Side-chain changes in an antibody Fv against YtxJ

The target was the bacillithiol system protein YtxJ from Salisediminibacterium halotolerans. The site centred on a histidine-tryptophan-histidine loop, flanked by a strand, a basic loop and helices bearing acidic residues.

Target sequence: MKMYKLIRQDDLDAMINQHSRFLLYKNSTTCPVSTEAFEEVRSYSEEDEALPVAYLHVQEAREASDYAANYFDVRHKSPQILLVENGSCSWNASHWHITADAIRSVAEK

Starting Fv: VH: DVHLQESGPGLVKPSQSLSLTCYVTGYSITSGYEWTWIRQFPGNKLEWMGYIDHEGETEYNPSLKNRISITRDTSKNQFFLKLNSVTAEDTASYYCAAEGRENKIFGSYWGQGTTLTVSS VL: QIVLTQSPAIMSASPGEKVTLTCSASSTINAAFVYWYQQKPGSSPKLWIYSASKLASGVPARFSGSGSGTSYSLTISSLEAEDGASYFCHQYEQGIATFGGGTKLEIK

A model of the two together, with the target as the first chain:
């Protein structure tokens, strides 16, 4: 039920160290596609068995966003969500593909 | 209503580059959607080639990755396909499309397609 | 890359019959990203079903979609003459899209 806001690279490192599985959501504050995607991510985060959700706003956290893309070897998109497992990205989705149903499906595996 | 129209040369010689333009009206290519290229071979097989998104980020079919480039000109509301080192096997009908969800409704809007032949 | 297999390539049926078209994936895919397109000769493909089971705008209620994992289908409950077309399944897992080879449905 709690979403963790990331601003700096150190915030992401903390999430990786504290959680073996979590979701990283990259949001754009200037984009209607991100508004709908963020609603889907928030809806997922409120589910009883939801994984921890970390999020960042790209406009205020560009260095953290770029660091994540390099660290996980996943080309940046916005909006984008990554499933992080043991410090690696095992699944990602972008744009209108970001739905609570899709996230739940991969989180339950 | 988003409208898409392909334009290209119709004929390209082997080893040259194929270049196509998609003209978009009724929607800004920077507002949303994945701006996509798909081709249909003789025999009707469809192949997704890749897209450029509303922010200018691209994704490509891995089988085409070394030969394909998708770009855009936001001032003209157009996006482009370039395919290098073509062979007769690249002969197909080429479609541009807008794909995405807006207000919880998924939409997939295609141009009419343009045939491109690779021949000497 | 995910391979989608549609078989047979050509199917014939009469008006009023129930028709089921199948699509098999080489590995498990998310049903939320499974689509069907209808294409008539001389026209571009049109979105017909999305998220495996949801009808696109204007698609007649006689059409339905179902499936999960590696097995998906499109069903026409009572075939009409206007349903003669090619039908393609399509998927979009992790940002990489593929199409099935299509099934051409011919009306007797």
């Amino acid at each position: 039920m709690k979403m963790y806001k990331l601003i700096r690279q150190d915030d992401l490192d903390a999430m990786i160290n504290q959680h073996s599985r979590f979701l990283l959501y990259k949001n754009s504050t200037t984009c209607p596609v991100s508004t709908e995607a963020f609603e889907e991510v928030r809806s997922y985060s409120e589910e009883d068995e939801a994984l921890p959700v970390a999020y960042l706003h790209v406009q205020e956290a560009r260095e953290a966003s770029d660091y994540a893309a390099n660290y996980f070897d996943v080309r940046h998109k916005s909006p984008q969500i990554l499933l992080v497992e043991n410090g690696s990205c095992s699944w990602n989705a972008s744009h209108w593909h970001i739905t609570a149903d899709a996230i739940r499906s991969v989180a339950e595996k | 209503d988003v409208h898409l129209q392909e334009s290209g040369p119709g004929l390209v010689k082997p080893s040259q580059s194929l270049s196509l333009t998609c003209y978009v009206t009724g929607y800004s290519i920077t507002s949303g959607y994945e701006w996509t290229w798909i081709r249909q071979f003789p025999g009707n097989k469809l192949e997704w080639m890749g897209y450029i998104d509303h922010e200018g980020e691209t994704e490509y079919n891995p089988s085409l990755k070394n030969r394909i480039s998708i770009t855009r000109d936001t001032s003209k509301n157009q996006f482009f396909l370039k395919l290098n080192s073509v062979t007769a096997e690249d002969t197909a009908s080429y479609y541009c499309a807008a794909e995405g969800r807006e207000n919880k409704i998924f939409g997939s809007y295609w141009g009419q397609g343009t045939t491109l032949t690779v021949s000497s | 890359q995910i391979v989608l297999t549609q078989s047979p390539a050509i199917m014939s049926a009469s008006p009023g019959e129930k028709v089921t078209l199948t699509c098999s994936a080489s590995s498990t895919i998310n049903a939320a990203f499974v689509y069907w397109y209808q294409q008539k000769p001389g026209s571009s493909p049109k979105l017909w079903i999305y998220s495996a089971s949801k009808l696109a705008s204007g698609v007649p209620a006689r059409f339905s979609g179902s499936g999960s994992g590696t097995s998906y289908s499109l069903t026409i409950s009572s075939l009409e003459a206007e349903d003669g077309a090619s039908y393609f399944c399509h998927q979009y897992e992790q940002g990489i899209a593929t199409f099935g080879g299509g099934t051409k449905l011919e009306i007797k």

All structures and outcomes here were predicted by a model, and none was measured. Numbering is sequential along each chain rather than by an antibody scheme. Binder residues are marked VH or VL, and unmarked residues belong to the target. Each variant was compared with its parent, the best design up to that point.

1. VH E55->D shortened a CDR-H2 side chain that grazed S28, C31 and S78. The predicted interaction kept about the strength of the parent's, and the change was not retained. The aspartate brushed only S78, suggesting that the extra reach had contributed little.

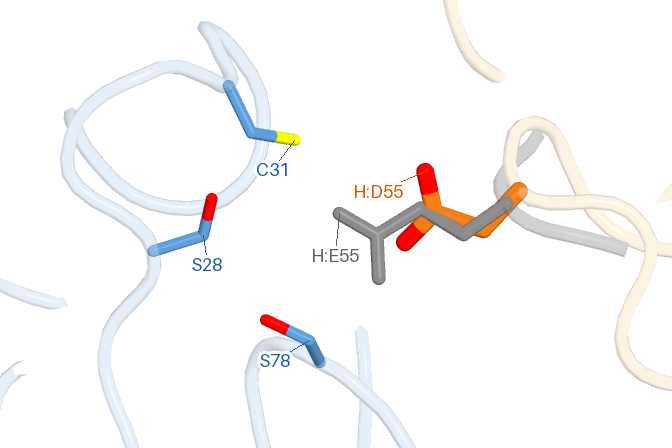
VH E55->D, with the old side chain in gray, the new one in orange and target S28, C31 and S78 in blue. Throughout, dashed lines are the polar contacts of just the one model drawn; only those that persist from model to model count as bonds in the text.

2. VH D53->E and VH E55->Y were combined with VL N30->A and VL Q94->G. VH D53 had hydrogen-bonded to H95 and VL Q94 had rested against W91, while VH E55 skimmed S28, C31 and S78, and VL N30 skimmed A102 and S105. Predicted affinity decreased sharply, and the parent stayed. The variant could not be placed reliably on the target. Lengthening a partner of H95 may have spoiled the fit, but no change was isolated.

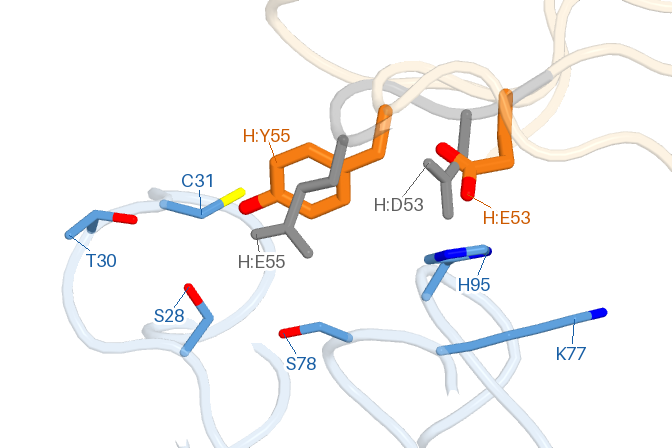
VH E55->Y and VH D53->E with target S28, C31, K77, S78 and H95.

3. VH E57->N removed a charge lying against K77, and VH N103->K altered a CDR-H3 residue with a backbone hydrogen bond to E36. The modelled interface was likely worse than the parent's, so both were dropped. The backbone bond survived, but VH N57 only grazed H76 and K77. Losing an acid beside the basic loop was a plausible cause, though the lysine could also have contributed.

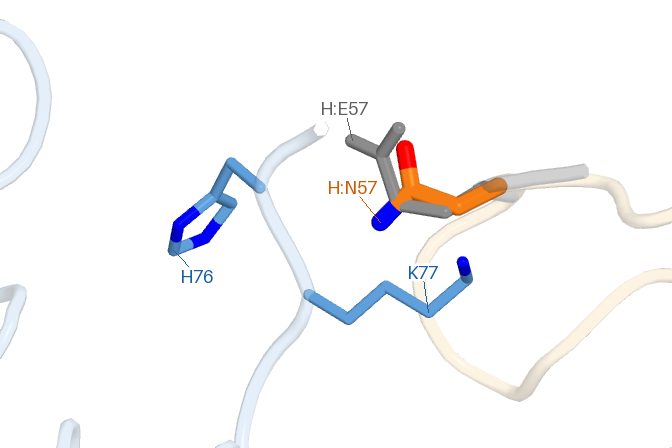
VH E57->N with target H76 and K77.

4. VH E99->R reversed the charge of a CDR-H3 residue that shared a backbone hydrogen bond with W96. The model suggested lower affinity than before, and the change was discarded. The arginine and VH E34 both lay against W96, but this packing apparently did not offset the lost bond or the altered charge.

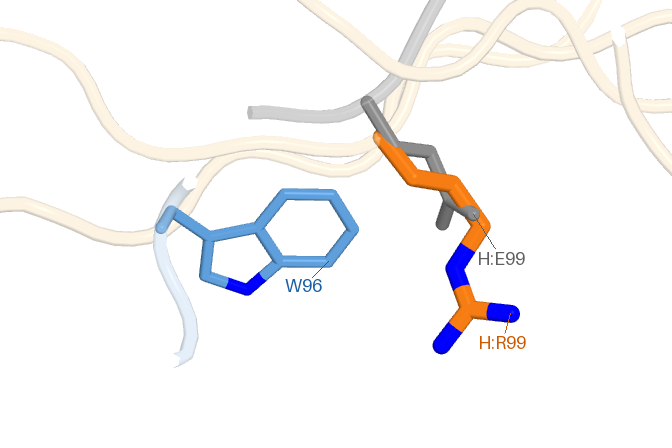
VH E99->R with target W96.

5. VL I29->V and VL A32->N changed two CDR-L1 residues that had no lasting contact with the target. The pair was a predicted gain for binding and entered the parent. VL N32 now reached D101 and A102 on a target helix, while VL V29 stayed out of contact. The longer, polar asparagine was the likelier contributor, although it was not tested alone.

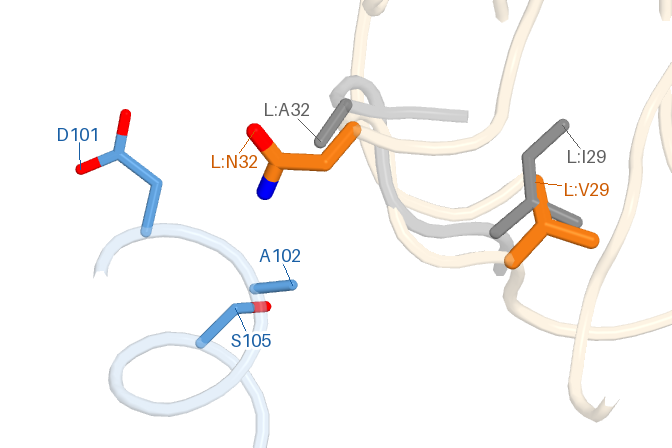
VL A32->N and VL I29->V with target D101, A102 and S105.

6. VH T58->K replaced a CDR-H2 residue hydrogen-bonded to R75, and VL F33->L removed a CDR-L1 ring touching W91, H97 and A102. The variant roughly tied with the parent on predicted affinity and was not kept. VH K58 made a backbone bond to K77 instead, VL L33 touched only H97, and VL Y92 left W96. New hydrogen bonds from VH E34 to H97 and from VL Q94 to the S90 backbone may have balanced the lost packing.

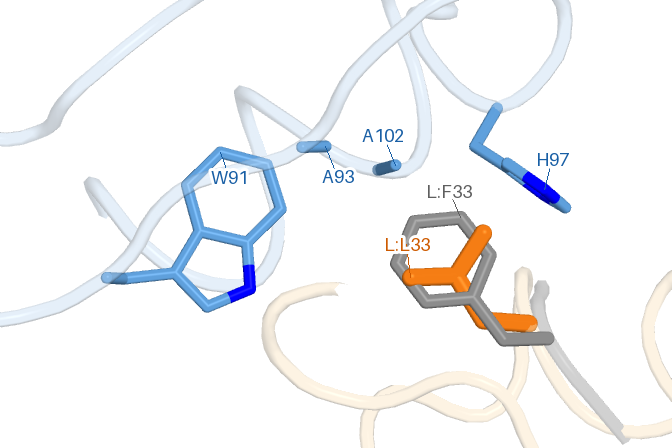
VL F33->L with target W91, A93, H97 and A102.

7. VL F33->H put a polar ring in place of the phenylalanine against W91, H97 and A102. The modelled interaction gained strength, and this variant became the parent. The histidine still lay against H97 and A102 and added a hydrogen bond to the H97 backbone, which a phenyl ring cannot make. VH E34 also bonded to H97, while VL Y92 traded W96 for contact with A93 and a bond to the S94 backbone. This richer polar network probably explained the gain.

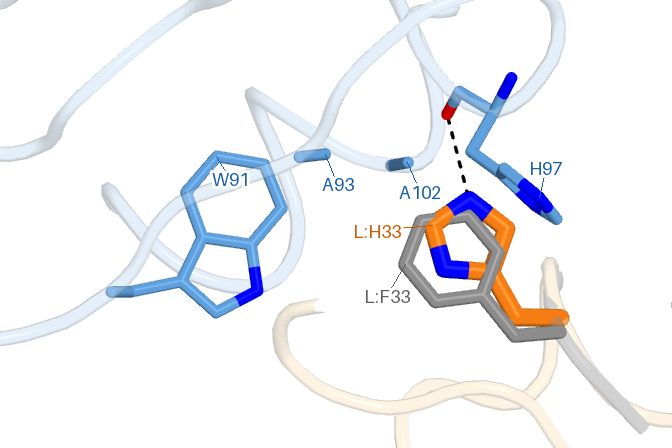
VL F33->H with target W91, A93, H97 and A102.

8. VH E55->Y, VH R101->K, VH K104->R and VL Y35->M came together. In the parent, VH E55 hydrogen-bonded to S78, VH R101 formed salt bridges with E36 and E40, and VH K104 had a backbone bond to E36. Both VH R101 and VL Y35 leaned on W96. Computed affinity fell steeply, and the set was rejected. No dependable binding geometry emerged, so the loss could not be assigned, although both variants containing VH Y55 fared badly.

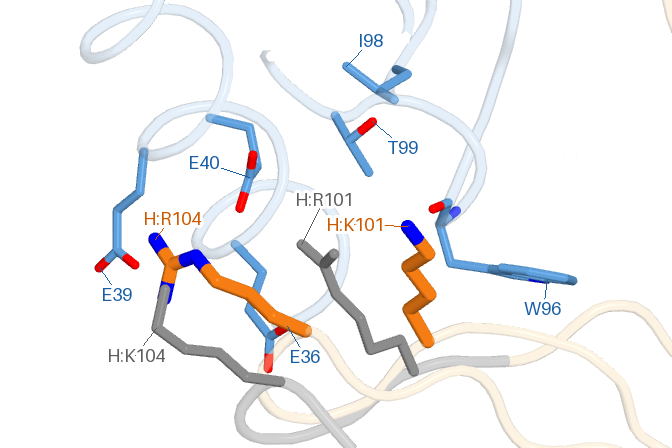
VH R101->K and VH K104->R, laid onto the parent's pose, with target E36, E39, E40 and W96.

9. VH Y33->G, VH G100->Q and VH F106->Y were joined by VL Q94->N. VH Y33 had made no stable contact, VH G100 had brushed W96, VH F106 had packed against it, and VL Q94 had touched W91. The predicted interface was likely better than the parent's, and all four were carried forward. VL N94 hydrogen-bonded to the N92 backbone, VH Y106 stayed on W96, and VH G33 and VH Q100 made only glancing contacts. VH K104 lost its bond to E36. The new bond or the reduced bulk in CDR-H1 may have helped, but their effects could not be separated.

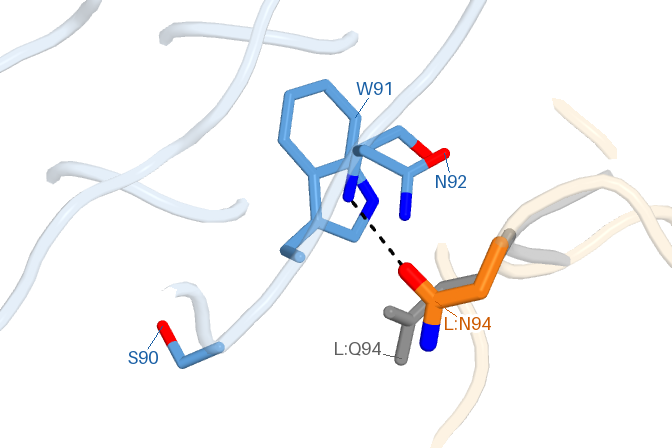
VL Q94->N with target S90, W91 and N92.

10. VH G32->L added a side chain where CDR-H1 lightly touched V33 and W96. The model left affinity about where it was, and the glycine stayed. The leucine nestled against C31, P79, H95 and W96, and these contacts did not explain the absence of a gain.

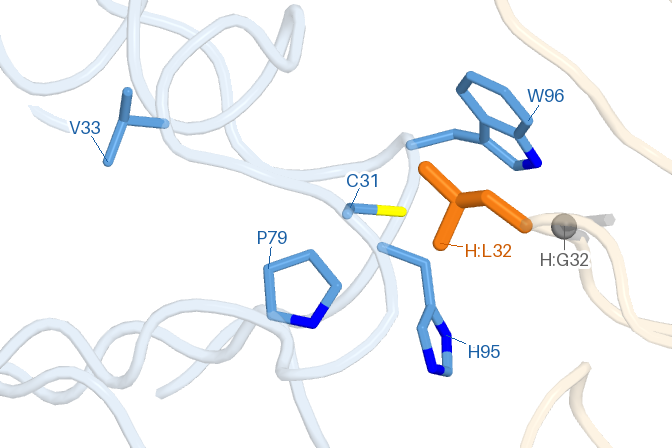
VH G32->L with target C31, V33, P79, H95 and W96.

11. VL E93->Y replaced a CDR-L3 acid that just reached W91. The change was predicted to be essentially neutral for binding and was not adopted. The tyrosine made fuller contact with W91, suggesting that extra packing on this tryptophan was worth little.

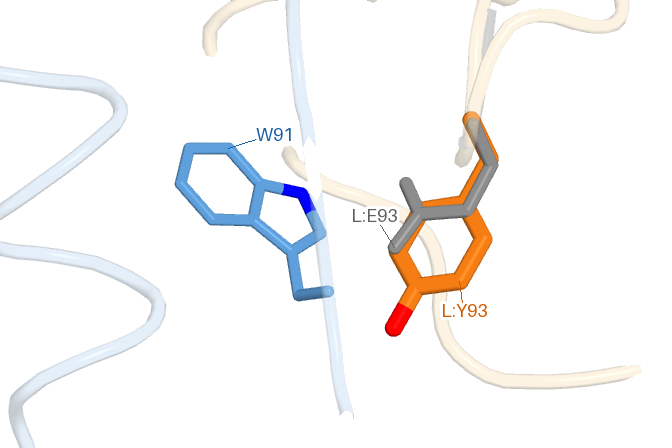
VL E93->Y with target W91.

12. VL N32->A and VL H33->F restored two starting residues, replacing side chains bonded to the backbones of D101 and H97, respectively. The variant lost heavily to the parent on predicted affinity and was dropped. Both bonds vanished, as did those from VL Y92 to S94 and from the VH T58 side chain to R75. Broader packing by the phenylalanine and a new bond from VL N30 to S105 did not compensate, which pointed to the value of bonding to the target's backbone here.

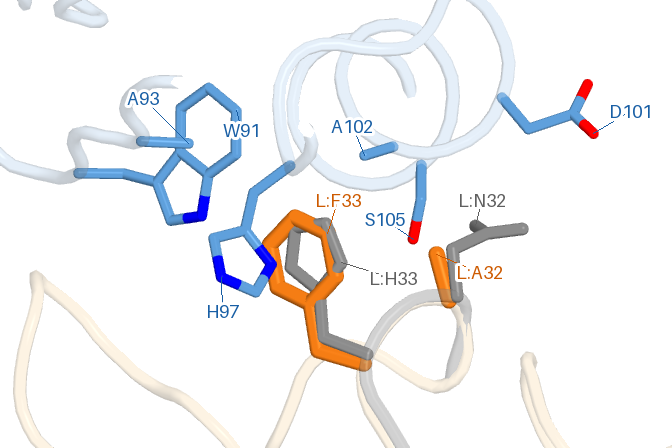
VL H33->F and VL N32->A with target W91, A93, H97, D101, A102 and S105.

13. VL G95->H introduced a ring at a CDR-L3 position that had grazed N92. The predicted interaction lost much of its strength, so the parent stood. The histidine hydrogen-bonded to N92 and touched S94, but VH Y51 left K77, VH T58 lost a bond to R75, and VL Y92 left A93. Despite some new packing elsewhere, the added bulk seemed to have unsettled the wider interface.

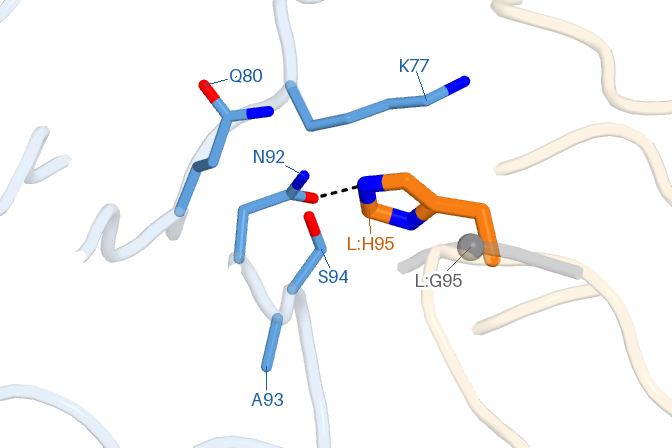
VL G95->H with target K77, Q80, N92, A93 and S94.

14. VH G32->S changed the glycine beside V33 and W96, and VH D53->N neutralised an acid that bonded to and rested on H95. Expected affinity dropped greatly, and neither was kept. VH N53 retained the bond, but it no longer packed against H95, nor did VH Y51, and VH E34 lost its hold on that histidine. New contacts, including VH H54 with H95, did not make up for this. Disruption around H95 was the likely cause, though the serine could have shared the blame.

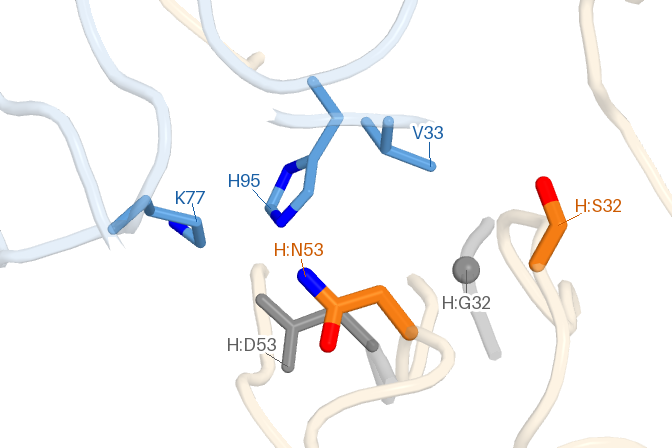
VH D53->N and VH G32->S with target V33, K77 and H95.

15. VH G33->L enlarged a CDR-H1 residue in faint contact with V33 and W96. The computed interface was likely far worse than the parent's, and the change was rejected. The model found no reliable placement. A branched side chain may have crowded this spot, but tyrosine had been accommodated earlier, so size alone was not the explanation.

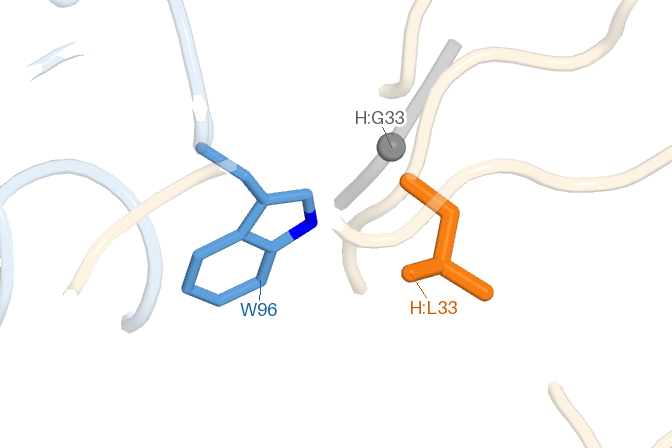
VH G33->L, laid onto the parent's pose, with target W96.

The best design was variant 9, predicted to bind far better than the starting Fv. It carried VH Y33->G, VH G100->Q, VH F106->Y, VL I29->V, VL A32->N, VL F33->H and VL Q94->N.

Final Fv: VH: DVHLQESGPGLVKPSQSLSLTCYVTGYSITSGGEWTWIRQFPGNKLEWMGYIDHEGETEYNPSLKNRISITRDTSKNQFFLKLNSVTAEDTASYYCAAEQRENKIYGSYWGQGTTLTVSS VL: QIVLTQSPAIMSASPGEKVTLTCSASSTVNANHVYWYQQKPGSSPKLWIYSASKLASGVPARFSGSGSGTSYSLTISSLEAEDGASYFCHQYENGIATFGGGTKLEIK

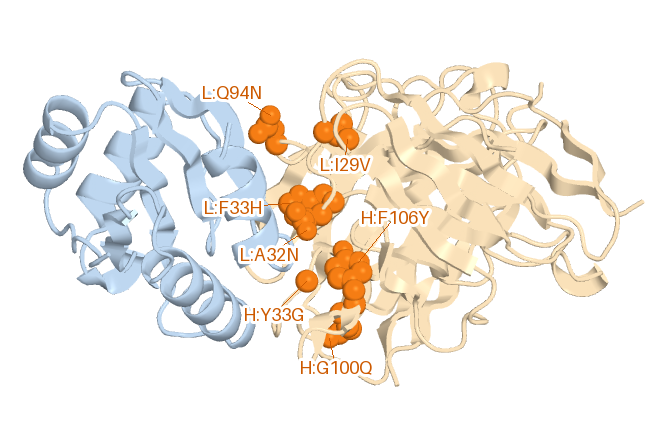
The final complex, with the target in pale blue, the binder in pale orange and side chains that differ from the start as orange spheres.

The predictions favored a binder that surrounded the target's H95 to H97 loop. The acids VH E34 and VH D53 and the ring of VH Y51 held H95, while an aromatic VH Y106 and the long VH R101 covered W96. Complementary charges lay on either side, with VH E59 facing R75 and K77, VH R101 facing E36 and E40, and VH K104 facing E40. The clearest preference was for compact polar side chains able to bond to the target's backbone, especially VL H33 and, with less direct evidence, VL N32 and VL N94.

The predictions disfavored leucine in place of VH G33, histidine in place of VL G95 and arginine in place of VH E99. Variants that replaced VH D53, VH E57 or VH R101 also lost ground, though always alongside other changes. Extra hydrophobic contact from VH L32 or VL Y93 brought no predicted benefit.